Researcher: The target is the host nuclease inhibitor GamL, from Enterobacterales.

Target sequence: MMPYTQLERRKDQLDAAEQAAIEKEQWIDDEAARLLTCFPDKLSEFRPSQLHPQASQCCTGASANAVYQDFILNLAYLQANENYDLQVLLKWEEPCQ

Starting minibinder: SREKERKLREVLLILEALIEAEERMPEKSPAIRIRIESLERFLEEVIEKGAEGLPERALDRIIEMLEKIASEPEIAEYFREAYRRRAQ

The two are predicted to dock like this:
Amino acid sequence: MMPYTQLERRKDQLDAAEQAAIEKEQWIDDEAARLLTCFPDKLSEFRPSQLHPQASQCCTGASANAVYQDFILNLAYLQANENYDLQVLLKWEEPCQ
Amino acid sequence: SREKERKLREVLLILEALIEAEERMPEKSPAIRIRIESLERFLEEVIEKGAEGLPERALDRIIEMLEKIASEPEIAEYFREAYRRRAQ
């Protein structure tokens, strides 16, 4: 059995790791939300109907917009995860202060 | 460093070629748009804070990410043309 002081130190380490994981998840959620603002709310606004009327009709249905929303959400999270890794690299060479 | 400065110039060259290529694409791609726009904004923040603080490994990572975008089938031909013209 670890002495009481070592048990407290182990618990503090676990709490710190959990807090870091929560902060990472929050950062990624916030970044994904920011990236989503780069896209229009509806698929029809992203793909204007300047090419073909039948393609434009496919883009205006409620089911098509739901697929579009899921698609850009997944893209935003994929990119947010890569952005997290990059921002960690940017902080790695800064002096400790 | 001279090496970091060279890599930063390459990053900017690739990014500008990608932006031009995306504008010329006949069909827009959300996947390509979000990747280009994300890296563009990231670089704008880095340059404002001073490129001297940018780690060389971060430049390598950014180049890698940009080159992956440039290899996507939808943009590759437009990127190659834009890059060749800008690299002259």

Every structure and binding outcome here is a computational prediction, and none comes from an assay.

Would the binder edit Ser38Gln hurt its grip on the target?

Modeller: Yes, it is predicted to weaken binding. Ser38, in the binder's second helix, rests against target Gln79 and hydrogen-bonds to Asn83. With glutamine, no reliable pose emerges, perhaps because the longer side chain lacks room.

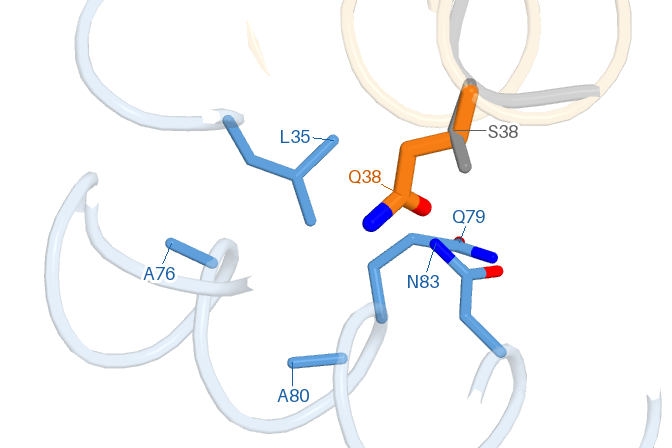
Ser38Gln overlaid on the parent's pose near target Gln79 and Asn83, with the old side chain gray, the new one orange and target residues blue. The close-ups each come from a single predicted structure, whose polar contacts are dashed; only those that persist from model to model count as bonds in the text.

Researcher: Does the Ile62Arg mutant outperform the parent sequence?

Modeller: No, it is predicted to underperform. Ile62, in the third helix, lies against target Leu86, while the mutant has no convincing placement. A long, charged side chain probably suits this hydrophobic spot poorly.

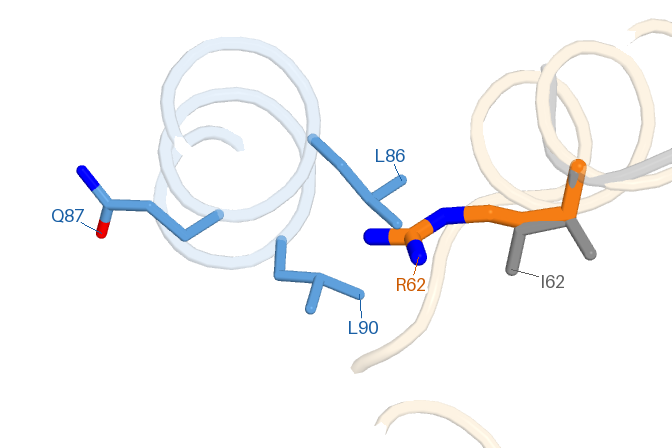
Ile62Arg overlaid on the parent's pose near target Leu86, Gln87 and Leu90.

Researcher: Should a mutant combining Arg33Phe, Ile34Tyr, Glu37Leu and Arg41Ile bind worse than the parent sequence?

Modeller: Yes, worse, by prediction. In the parent's second helix, Ile34 meets target Leu35 and Phe39, Arg33 and Glu37 graze Cys38, and Arg41 sits near the similarly charged target Arg34. The more hydrophobic mutant finds no dependable pose, and no single edit can be blamed.

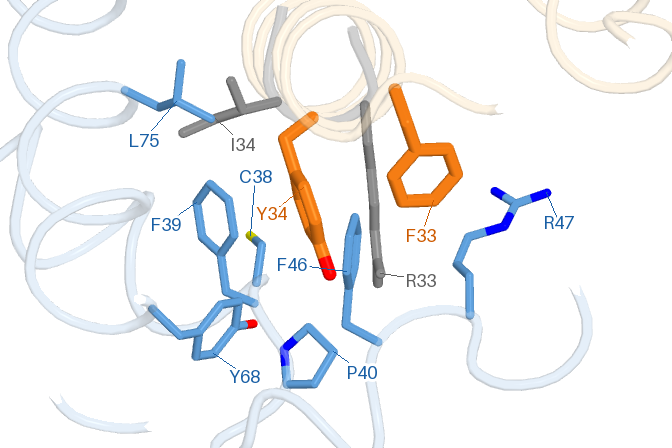
Ile34Tyr and Arg33Phe near target Cys38, Phe39 and Leu75.

Researcher: Would Ile34Met alone loosen the binder's hold?

Modeller: No, predicted binding improves greatly. Methionine keeps isoleucine's contacts with target Leu35 and Phe39 and also reaches Cys38, Leu75 and Gln79. Its flexible, unbranched chain seems to fill this largely hydrophobic patch better. Binder Glu27 also gains a hydrogen bond to target Ser49. This mutant becomes the parent sequence.

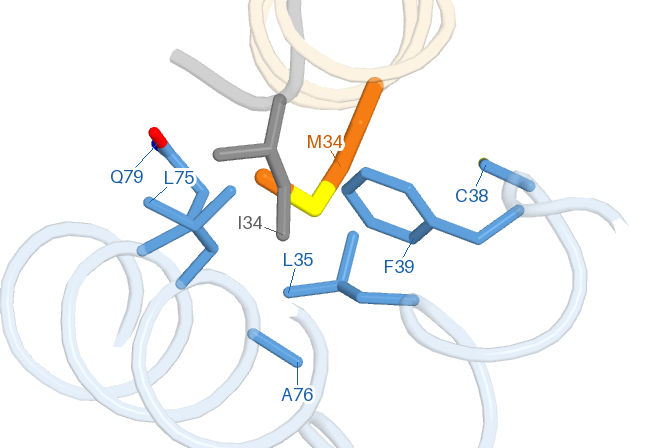
Ile34Met among target Leu35, Cys38, Phe39, Leu75 and Gln79.

Researcher: Do Leu43Lys, Leu54Ile, Pro55Ala and Met65Gln together beat the parent sequence?

Modeller: Yes, they are predicted to bind better. In the loop before the binder's third helix, position 54 stays on target Leu90, while position 55 trades Glu93 for Trp92 and Glu94. Position 65, within that helix, moves from target Glu82 to Leu86, and position 43 makes no lasting contact either way. The pose shifts, adding salt bridges from binder Lys4 to target Glu94 and binder Arg35 to target Glu82. The credit cannot be divided, and all four edits join the parent sequence.

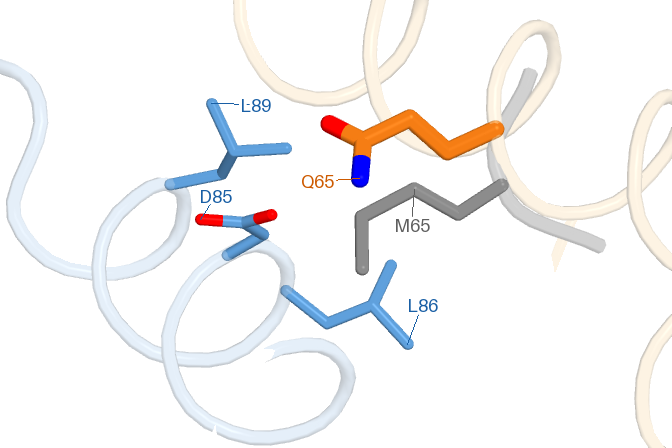
Met65Gln near target Asp85, Leu86 and Leu89, with the old binder overlaid on the new pose.

Researcher: Should we expect poorer binding from Met34Trp, Glu37Asp, Arg61Val and Ile69Asn together?

Modeller: Yes, far poorer in the prediction. Tryptophan loses methionine's contacts with target Leu75 and Ala76, possibly being too bulky to reach in. The shorter Asp37 drops the salt bridge to target Arg34, and Asn69 leaves target Glu82, though Val61 still meets Leu89 and Trp92. Any of these edits could contribute.

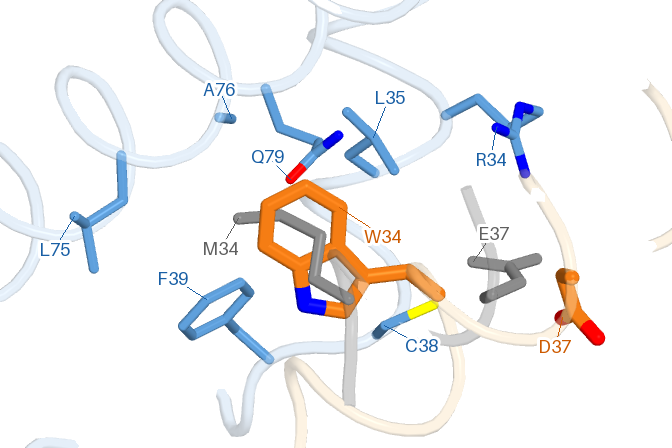
Met34Trp and Glu37Asp near target Arg34, Leu35, Phe39 and Leu75.

Researcher: Would Ile32Val weaken the interaction?

Modeller: No, predicted binding holds steady. Neither residue at this second-helix position touches the target consistently, so trimming a methyl group plausibly matters little. The parent keeps isoleucine.

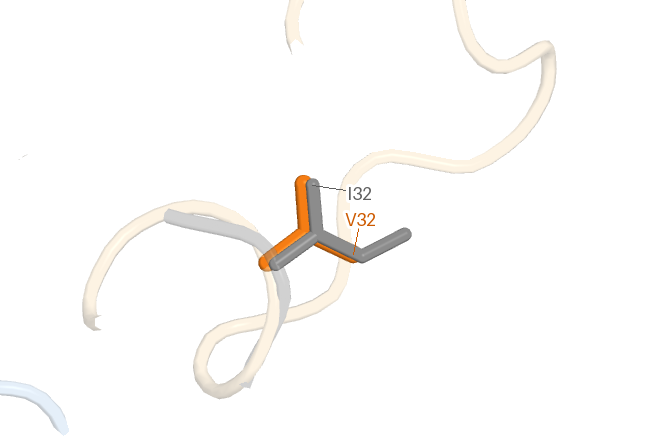
Ile32Val, with no target residue close enough to draw.

Researcher: Does Arg57His bind better than the parent sequence?

Modeller: No, they are predicted to perform alike. Arg57, in the third helix, leans on target Trp92 and hydrogen-bonds to the backbone of Glu93. Histidine keeps only the Trp92 contact, suggesting the hydrogen bond is dispensable. The edit is not carried forward.

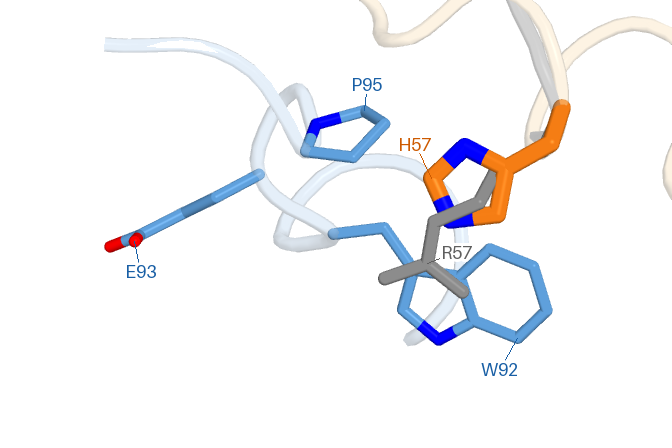
Arg57His near target Trp92, Glu93 and Pro95.

Researcher: Should Glu37Pro fall short of the parent sequence?

Modeller: No, its computed binding is about the same. The salt bridge to target Arg34 gives way to a backbone hydrogen bond with that residue and packing against Cys38. Binder Arg35 loses target Gln79 and Glu82, while binder Pro30 gains Phe71 and Leu75. Proline usually strains a helix, but gains may offset losses here. Glutamate stays.

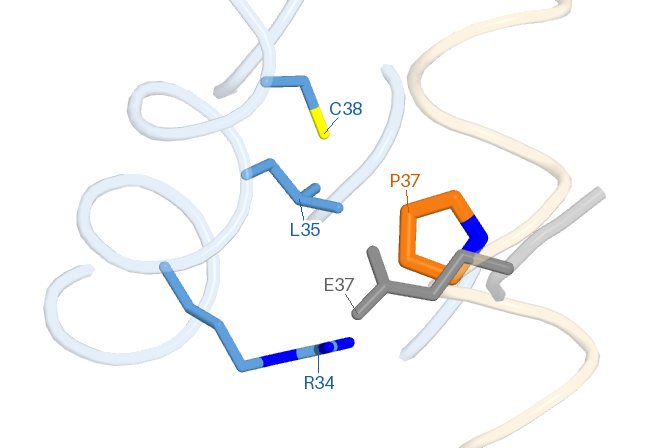
Glu37Pro beside target Arg34, Leu35 and Cys38.

Researcher: Would Ala31Tyr cost the binder any grip?

Modeller: No, the predicted grip is much the same. Alanine, early in the second helix, only brushes target Phe39 and Leu75, whereas tyrosine settles against both. Binder Met34 loses target Ala76, however, and binder Arg35 loses Gln79, which may cancel the benefit. Alanine stays.

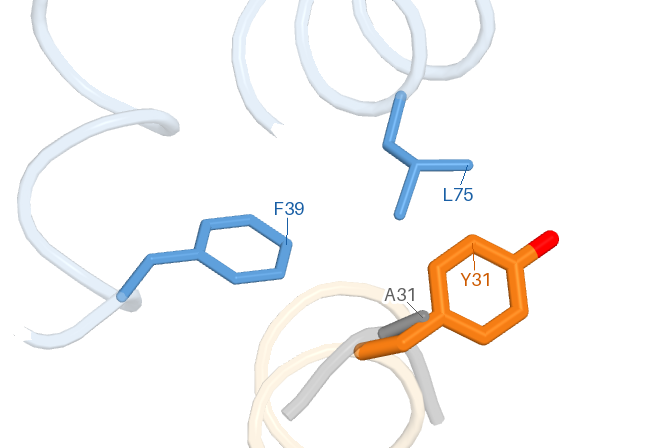
Ala31Tyr beside target Phe39 and Leu75.

Researcher: Does combining Glu37Lys, Ser38Ala, Glu45Asp and Ile69Arg improve on the parent sequence?

Modeller: No, they perform alike in the prediction, so the parent stands. Lys37 replaces the salt bridge to target Arg34 with like charges, but packs against Arg34, Leu35 and Cys38. Ala38 keeps target Gln79 without the Asn83 hydrogen bond. Asp45 gains a hydrogen bond to target Gln87, and Arg69 gains one to the Glu82 backbone. Given the glutamine result, smallness may matter more than hydrogen bonding at binder position 38.

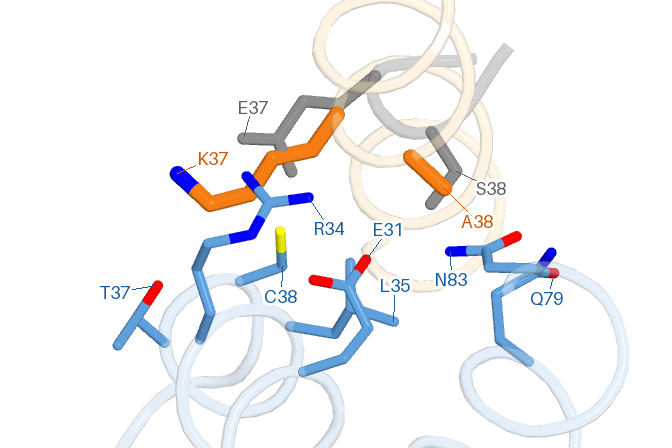
Glu37Lys and Ser38Ala near target Arg34, Cys38, Gln79 and Asn83.

Researcher: Should Glu27Asp, Ala55Ser, Arg61Lys and Gln65Lys together bind less well than the parent sequence?

Modeller: Yes, weaker binding is predicted. Lys65 gains a salt bridge to target Asp85, and the loop residue Asp27 remains marginal. But Lys61 loses target Trp92, and Ser55 loses Glu94 and only skims Trp92. The salt bridges from binder Lys4 and Arg35 also vanish. Looser packing around the tryptophan may contribute, though no edit is isolated.

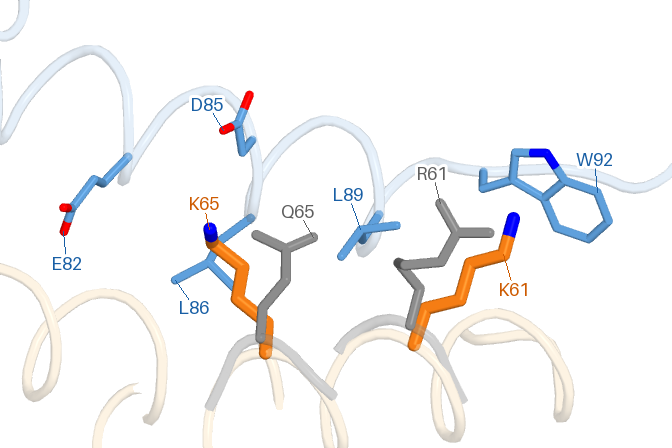
Gln65Lys and Arg61Lys near target Asp85, Leu89 and Trp92.

Researcher: Would Phe42Val hurt binding?

Modeller: Yes, the modelled binding weakens. Phe42, in the second helix, spans target Leu86 and Leu90, while valine reaches only Leu86. Binder Leu66 also loses that leucine. This hydrophobic surface apparently needs the larger side chain.

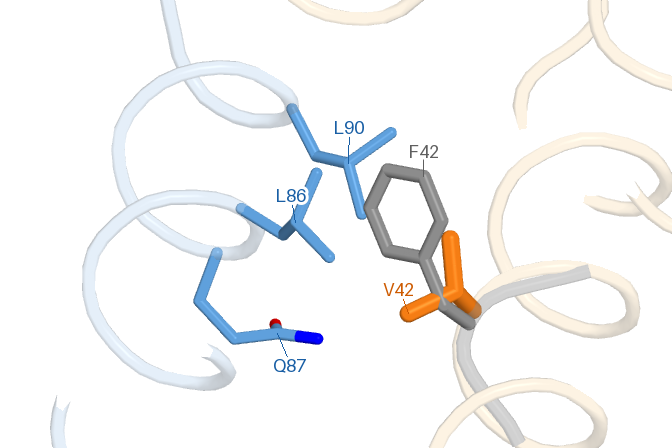
Phe42Val near target Leu86, Gln87 and Leu90.

Researcher: Does Arg35Ile outdo the parent sequence?

Modeller: No, it is predicted to do far worse. Binder Arg35, in the second helix, lies along target Gln79 and pairs with Glu82. Isoleucine has neither the reach nor the charge, and no trustworthy pose results. Yet other mutants lose both contacts without a predicted penalty, so those contacts do not fully explain the drop.

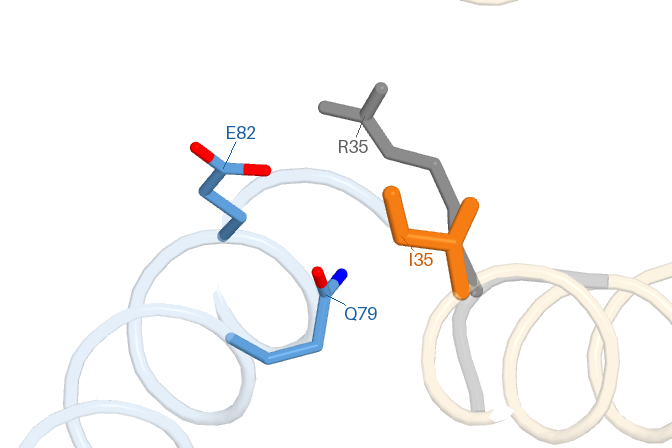
Arg35Ile near target Gln79 and Glu82.

Researcher: Should Arg41His, Phe42Val, Ile62Val and Gln65Tyr together trail the parent sequence?

Modeller: Yes, they are expected to bind worse. His41 loses arginine's salt bridge to target Glu31. Val42 hardly reaches target Leu86, and Val62 loosens isoleucine's contact with Leu89. Tyr65 keeps target Leu86 and adds a hydrogen bond to Glu82. Phe42Val is unfavorable alone, so the other edits' effects remain uncertain.

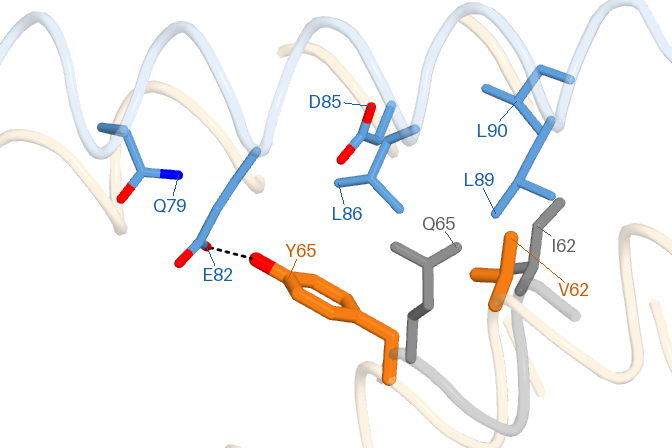
Gln65Tyr and Ile62Val near target Glu82, Leu86, Leu89 and Leu90.

Researcher: Would Glu27Asn, Ala55Gly, Leu66Lys and Ile69Lys together weaken the binder's hold?

Modeller: No, predicted binding is about level. Position 27 still just brushes target Ser49, while Gly55 loses Glu94 and most of its contact with Trp92. Both new third-helix lysines form salt bridges to target Glu82, and Lys66 retains leucine's contact with Leu86. They may compensate for the lost bridges from binder Arg35 and Lys4. These edits are not kept.

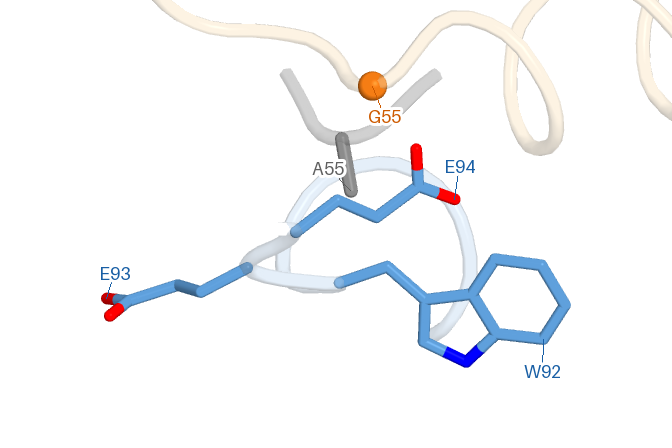
Ala55Gly near target Trp92, Glu93 and Glu94.

Researcher: Does Pro30Tyr outperform the parent sequence?

Modeller: No, it underperforms in the prediction. Pro30, near the start of the second helix, sits against target Phe39 and Phe46. Tyrosine keeps both and adds Pro40, but binder Met34, Arg35 and Lys4 lose contacts with target Ala76, Gln79 and Glu94, respectively. Proline's compact, rigid ring may seat the helix better, though the contacts leave the cause open.

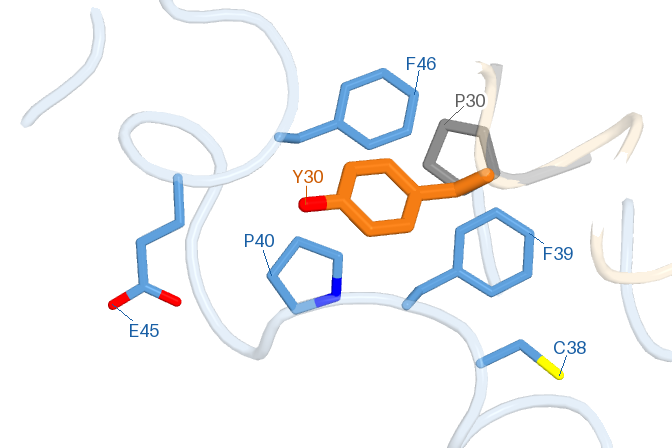
Pro30Tyr near target Phe39, Pro40 and Phe46.

Researcher: Which design is best overall?

Modeller: The one carrying Ile34Met, Leu43Lys, Leu54Ile, Pro55Ala and Met65Gln. It is predicted to bind far better than the starting design, with a confidently modelled interface.

Its sequence is: SREKERKLREVLLILEALIEAEERMPEKSPAIRMRIESLERFKEEVIEKGAEGIAERALDRIIEQLEKIASEPEIAEYFREAYRRRAQ

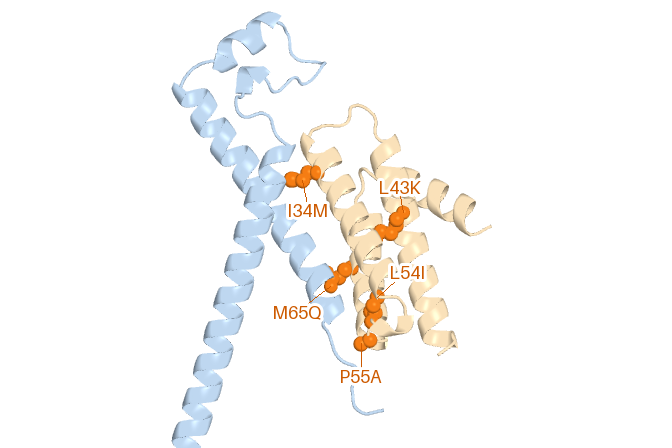
The final complex, with the target pale blue, the binder pale orange and side chains that differ from the start as orange spheres.

Researcher: What does this target want from a binder?

Modeller: The predictions favor well-fitted packing on two hydrophobic patches. Around target Leu35, Phe39 and Leu75, they favor flexible methionine at binder position 34, with compact Pro30 nearby against Phe39 and Phe46. Along target Leu86, Leu89 and Leu90, they favor a large hydrophobic residue at binder position 42, such as phenylalanine, and isoleucine at 62. Binder Ala55, Arg57 and Arg61 extend the interface to target Trp92.

Between the patches, they favor arginine at binder position 35, facing target Gln79 and Glu82, and a small residue at 38. Binder positions 31, 32, 37 and 57 appear more tolerant.

They argue against bulk at 30 or 38, arginine at 62, shrinking Phe42 and replacing Arg35 with isoleucine. Aromatics at 34 also look unfavorable, although they appear only alongside other edits. An extra salt bridge or hydrogen bond does not reliably improve predicted binding, so the packing around it deserves protection first.